Designing a minibinder against a type-4 uracil-DNA glycosylase

The binder covered a largely helical surface on the type-4 uracil-DNA glycosylase of Nitrososphaerota, where lysines and arginines lay among leucines, asparagines and a proline.

Target sequence: MRNKGYNNLTQLKNDIQKCKKCELYKSRKKAVPGNGPKNANVILIGEAPGAEEDTKGKPFCGRGGKLLDKVLINNNLFRKKIYVTNIVKCRPPNNRKPKKEEIQSCSEYLQNEIRLINPELITLLGRTAVENIHKKLPISKNHGKISYNSKRKFLITYHPAAILRNPKLSKTFSNDLKKIKSYIGSNKKK

Starting binder, 87 residues: MKEITITSNGETLILKSPFNIYPLDDDGTNQLVHIKISDLSKEELAFLKKQAKENEKQLYKKSNVFIIVYDDDDSSPPPEVMVFIKR

Predicted starting complex, target first:
Amino acid sequence: MRNKGYNNLTQLKNDIQKCKKCELYKSRKKAVPGNGPKNANVILIGEAPGAEEDTKGKPFCGRGGKLLDKVLINNNLFRKKIYVTNIVKCRPPNNRKPKKEEIQSCSEYLQNEIRLINPELITLLGRTAVENIHKKLPISKNHGKISYNSKRKFLITYHPAAILRNPKLSKTFSNDLKKIKSYIGSNKKK
Amino acid sequence: MKEITITSNGETLILKSPFNIYPLDDDGTNQLVHIKISDLSKEELAFLKKQAKENEKQLYKKSNVFIIVYDDDDSSPPPEVMVFIKR
């Protein structure tokens, strides 16, 4: 067995914050661990930290994150009940897409986030998340559908950055995100 | 001539510069108004920036209007304003 699992999210976040496993640490200001409740029923997975996230060390706090938050709030969904994270935990230079080797080097952290949280639904935001976590599916034809593998349920939608580039997708994005409500609502208070 | 009234924190802007409106739900209760910063006057942009800073302080406060201004040199998308409106 090649891996050593993490016992909790605190241990995992500490390792992410000091990680040097790929070249992205050389240009980042801060590593950006996922954020949210450890018992979340829903995880949202994006692509990579942007400039604001890199500065603050918090996921989805820039322009795309603010759009995401407002769309969630408008659907009576609240980020505090959701775990949000990215495929890579460090900002690529100039916001380029993360390279395959960077994704591979960082993948252990995401695998452990999913294992430790054990969500009922994984929501994949954008092509990078979909292709690396589920399978290569066109978002325009597969958004808003619940799909499965042997272990997990998936919801696929656009990345908030795509909405910023094409606001015509706003209703589609909002309707897709509305579908996570039944998974949060089914999570009984303990 | 198309215009939209934006009222935020008791202050009002009548926006006459070009804009697009996109629904965020099926019944049109929630809408997104998208504005290119290059289309705004200095006075309009100043109003929207002031209100956006106030919105950030009160993100969790329920209001009918929420404004986000991005005027940095991000290469994609171009500088823009997004106004979220609940009817």

Strands of the binder laid mostly hydrophobic side chains against two stretches of the target, R63 to N74 and L164 to N175. All structures were computed rather than measured, as was every verdict on whether a change strengthened, weakened or preserved binding. Each mutant was made from, and compared with, the best design so far, called the baseline.

1. The substitution I68M changed a binder strand residue that rested against target K66. Our model estimated that it boosted binding, and the mutant became the baseline. Methionine kept the K66 contact. Elsewhere, binder Y60 met target D69 and binder K62 hydrogen-bonded to target N76, while binder F84 left target L67. The flexible, unbranched side chain may have let the neighboring loop settle closer to the target.

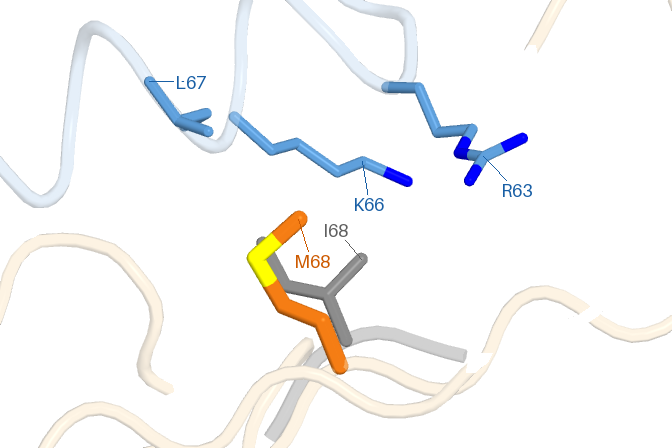
Binder I68M beside target R63, K66 and L67, with the old side chain gray, the new one orange and target residues blue. Only one of the repeated predictions is pictured each time, with dashes for its possible hydrogen bonds; a bond that most other predictions lack is treated as absent in the text.

2. D71E and P77A were made together in the binder's loop. D71 had no lasting target contact, whereas P77 lay against target R63 and L164. By the model's reckoning, this mutant was a stronger binder than the baseline, and both substitutions were kept. A77 retained the packing, the backbones of A77 and binder P78 hydrogen-bonded to R63, and binder F84 regained target L67. Removing proline probably relaxed the loop, although neither substitution was tested alone.

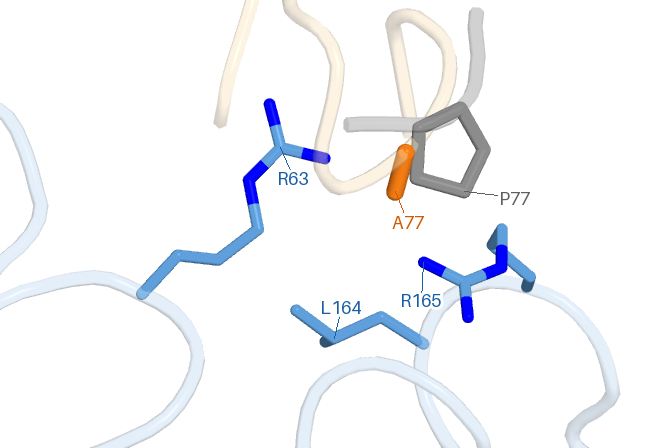
Binder P77A with target R63, L164 and R165.

3. Y70Q replaced a binder strand tyrosine that leaned on target R63 and hydrogen-bonded to target K66. The predicted effect on binding was a reduction, so the baseline stood. Glutamine still touched R63 but lacked the bond to K66, and binder P78 lost its backbone bond to R63. The broad aromatic ring may have held that arginine in place for the loop.

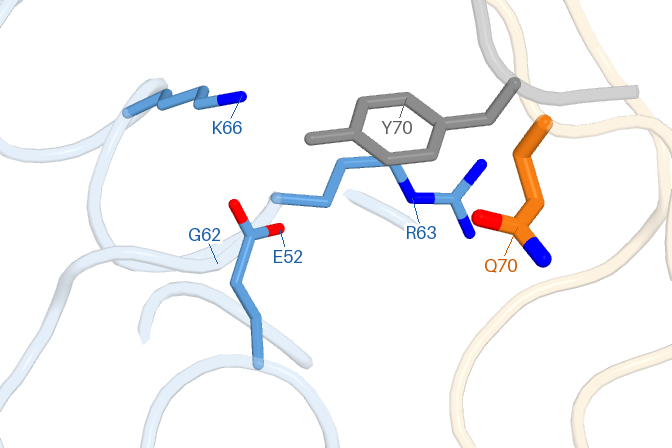
Binder Y70Q with target E52, G62, R63 and K66.

4. Y22R was paired with D74P. Binder Y22, on a strand, covered target P167 and K168, while the loop residue D74 only grazed target R63. Our model estimated that the pair greatly diminished binding, and it was discarded. R22 touched K168 but not P167, and P74 met target R165 and P167. The binder shifted, losing packing against target R63, K66 and N74. Either a positive charge beside a lysine or a stiffened loop could have been responsible.

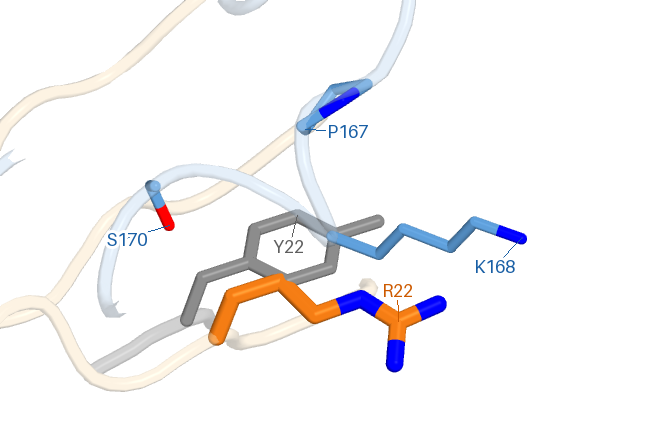
Binder Y22R with target P167, K168 and S170.

5. Y70Q was next combined with S75A. Binder Y70 engaged target R63 and K66, and the loop serine brushed target N94, N95 and R165. By the model's reckoning, the mutant was a weaker binder than the baseline, and it was set aside. A75 made no persistent contact, while the hydrogen bonds from binder position 70 to K66 and from binder P78 to R63 again disappeared. Loss of the tyrosine seemed sufficient to explain the result.

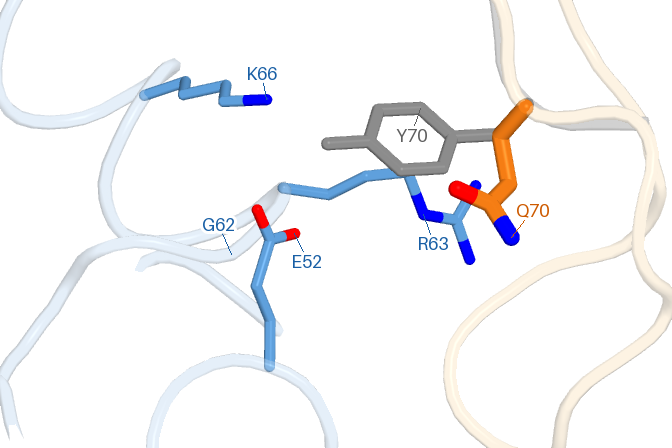
Binder Y70Q in the double mutant, with target E52, G62, R63 and K66.

6. D74V altered the binder loop aspartate that lay just within reach of target R63. Its computed effect on binding was a reduction, and aspartate stayed. Valine found no stable partner, and binder K62 slipped off target I73. The direct contacts explained little, but a negative charge may have been useful near this basic surface even without a salt bridge.

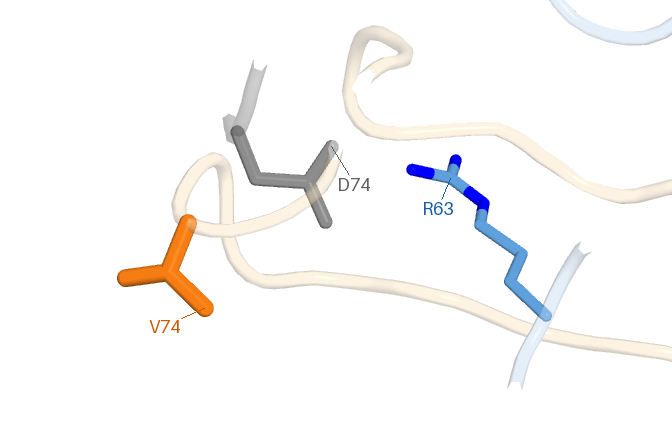
Binder D74V with target R63.

7. Y60K and K62N changed a binder loop in which Y60 rested on target D69, while K62 lay against target I73 and hydrogen-bonded to target N76. Our model estimated that they diminished binding, and neither was kept. K60 merely skimmed I73, N62 had no regular partner, and the backbone bond from binder K61 to target K70 vanished. The loop appeared to have loosened, though the share of each substitution was unknown.

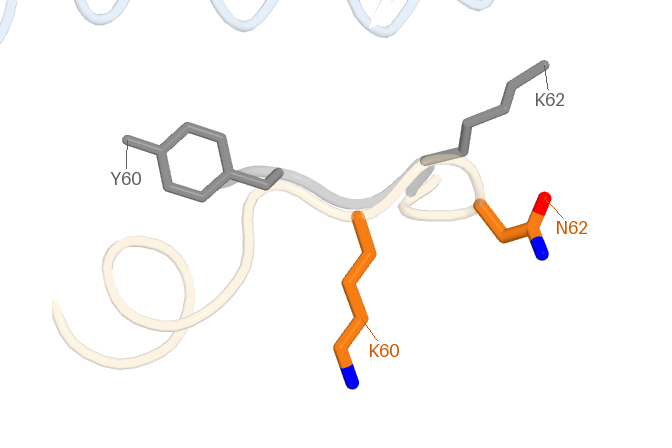
Binder Y60K and K62N, with the old binder laid onto the new pose and no target residue close enough to draw.

8. Y22F removed the hydroxyl from the binder ring that covered target P167 and K168. By the model's reckoning, the mutant was about as good a binder as the baseline, which was retained. Phenylalanine preserved both contacts, and binder Y70 gained a hydrogen bond to target E52. The ring, rather than its hydroxyl, thus seemed to matter at position 22.

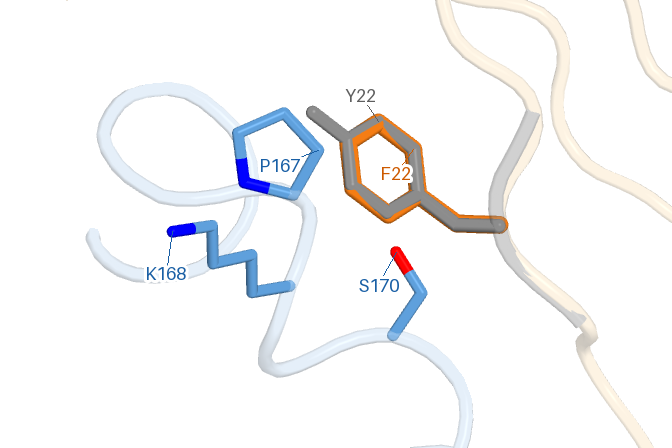
Binder Y22F with target P167, K168 and S170.

9. D25S replaced a binder loop aspartate in glancing contact with target K171. The predicted effect on binding was essentially neutral, and the baseline was unchanged. Serine approached K171 just as loosely. This charge probably contributed little, perhaps because the adjacent binder D26 already formed a salt bridge with that lysine.

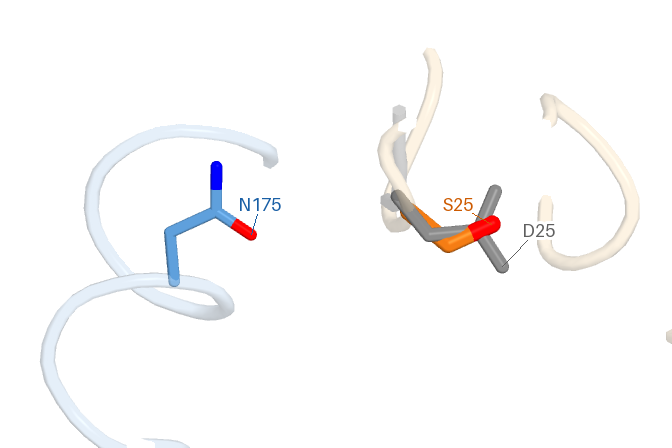
Binder D25S with target N175.

10. L59Q exchanged a binder loop leucine that nestled against target K66 and K70. Our model estimated that it diminished binding, so leucine remained. Glutamine held neither lysine. Although binder Y60 picked up contacts with K70, binder K61 and K62 lost their holds on target K70, I73 and N76. Lysine has a long hydrocarbon stem, and leucine had probably anchored the loop by packing against those stems.

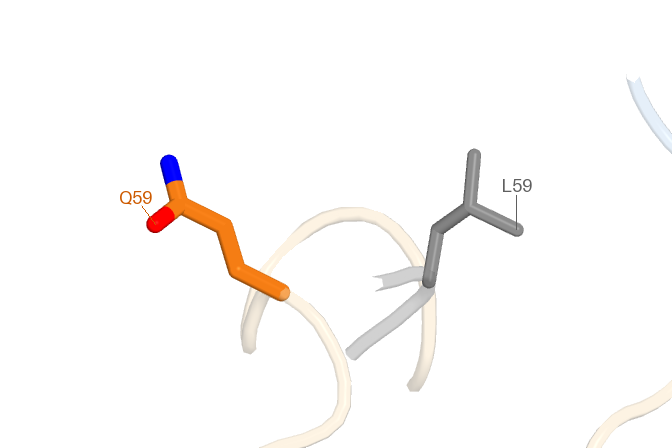
Binder L59Q, with the old binder superimposed on the new pose and no target residue near enough to show.

11. D25R and A77Y were introduced together. Binder D25 grazed target K171, while A77 touched target R63 and L164 and bonded to R63 through its backbone. By the model's reckoning, the mutant was a far weaker binder than the baseline, and it was dropped. Y77 spread over target R63, A161, L164 and R165 without that backbone bond, and R25 brushed target N74 and K171. Bulk in the loop, repulsion between R25 and K171, or both may have outweighed the wider contact.

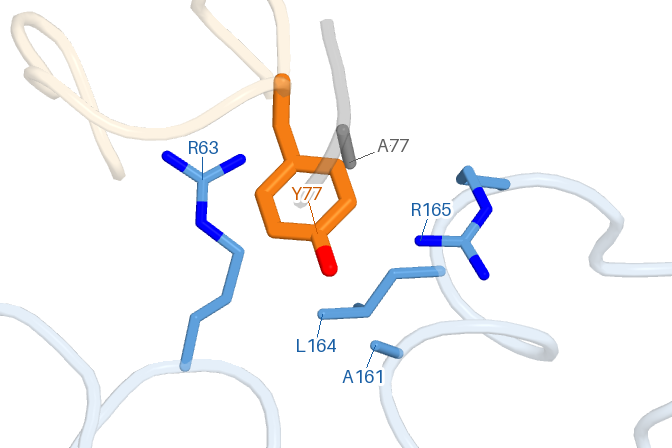
Binder A77Y with target R63, A161, L164 and R165.

12. F84A removed a ring from the binder's last strand, where it pressed on target L67 and K70. The predicted effect on binding was a large reduction, and phenylalanine was retained. Alanine reached only K70. Binder K61 also lost its backbone bond to K70, and binder E80 its salt bridge with target R63. A methyl group presumably could not replace the hydrophobic surface that the ring had buried against the helix.

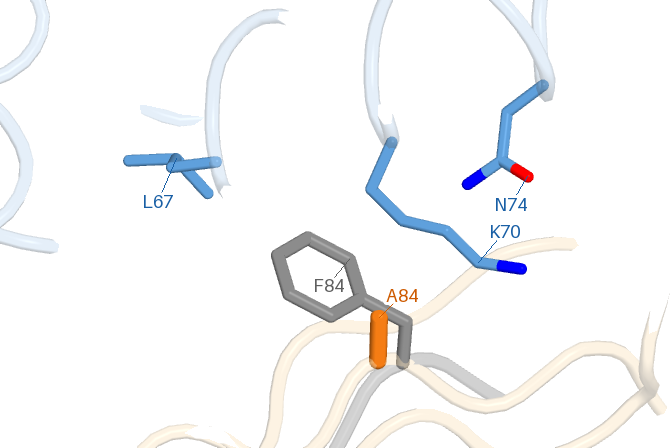
Binder F84A with target L67, K70 and N74.

13. H34V changed a binder strand histidine that sat against target P167. Our model estimated that it boosted binding, and the mutant became the baseline. Valine kept the proline contact, and binder Y60 gained one with target R79. A nonpolar, β-branched residue suits a strand, and it may have matched the proline ring better than polar histidine did.

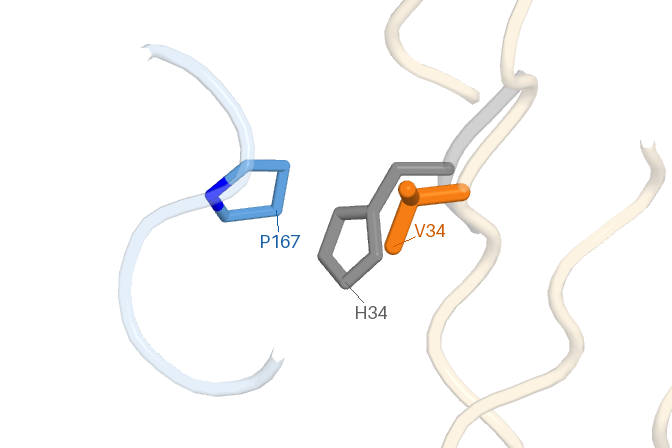
Binder H34V with target P167.

14. M82V replaced a binder strand methionine in contact with target L164. By the model's reckoning, the mutant was a weaker binder than the baseline, and it was not adopted. Valine made no sustained contact with the target. Though hydrophobic and well suited to a strand, it was probably too short to reach the leucine.

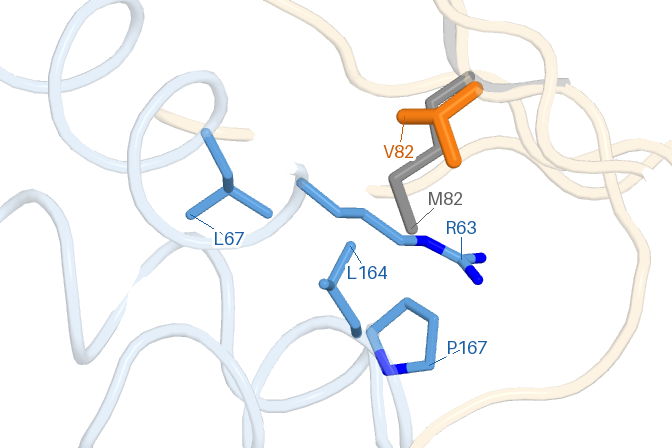
Binder M82V with target R63, L67, L164 and P167.

15. A77D changed the binder loop alanine, which in this baseline rested on target L164. The computed effect on binding was a reduction, so alanine stayed. Aspartate left L164 and only skimmed target R165, and the salt bridge from binder E80 to target R63 was lost. Despite the nearby arginines, a carboxylate was probably ill suited to a position facing leucine.

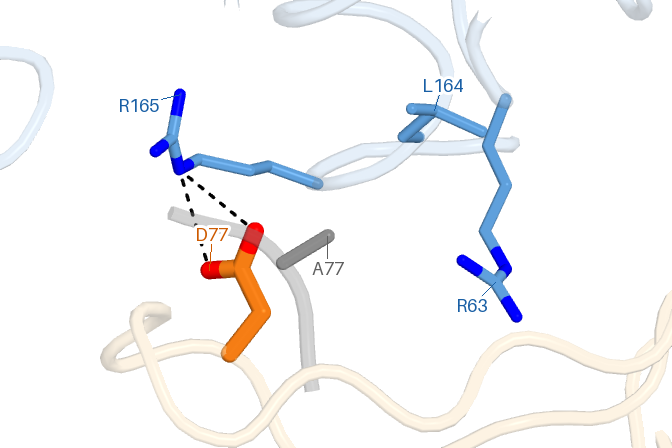
Binder A77D with target R63, L164 and R165.

The best design carried H34V, I68M, D71E and P77A. It was predicted to bind far better than the starting design, and its interface was modelled with confidence.

Final binder: MKEITITSNGETLILKSPFNIYPLDDDGTNQLVVIKISDLSKEELAFLKKQAKENEKQLYKKSNVFIMVYEDDDSSAPPEVMVFIKR

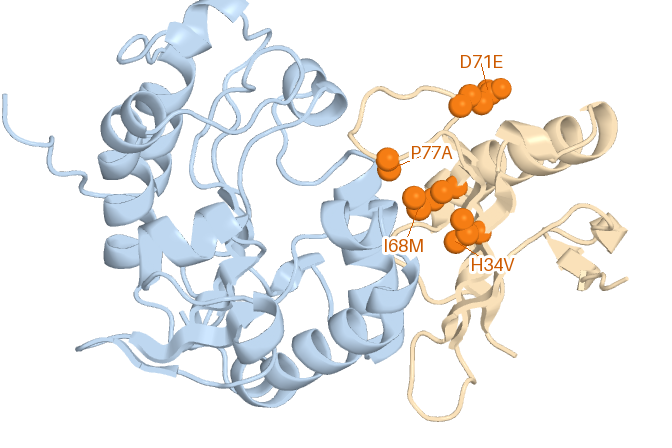
The final complex, with the target pale blue, the binder pale orange and side chains that differ from the start as orange spheres.

Overall, the predictions favored hydrophobic packing against this basic surface. On the binder's strands, that meant a large ring at 84 for target L67 and K70, a long side chain at 82 for target L164, methionine at 68 for target K66, and tyrosine at 70 for target R63. Target P167 was best served by valine at binder position 34 and either tyrosine or phenylalanine at 22.

In the binder's loops, the predictions favored leucine at 59 against the target's lysine stems, retention of the Y60 and K62 pair, and a small nonpolar residue at 77. Acidic residues complemented the packing: binder D26 and E80 paired with target K171 and R63, respectively, and aspartate was preferred to valine at 74. The changes to avoid were shortening binder residues 82 or 84, placing glutamine at 59 or 70, and putting a negative charge at 77. Arginine at 22 or 25, proline at 74 and bulk at 77 were also suspect, although each was tested only alongside another substitution.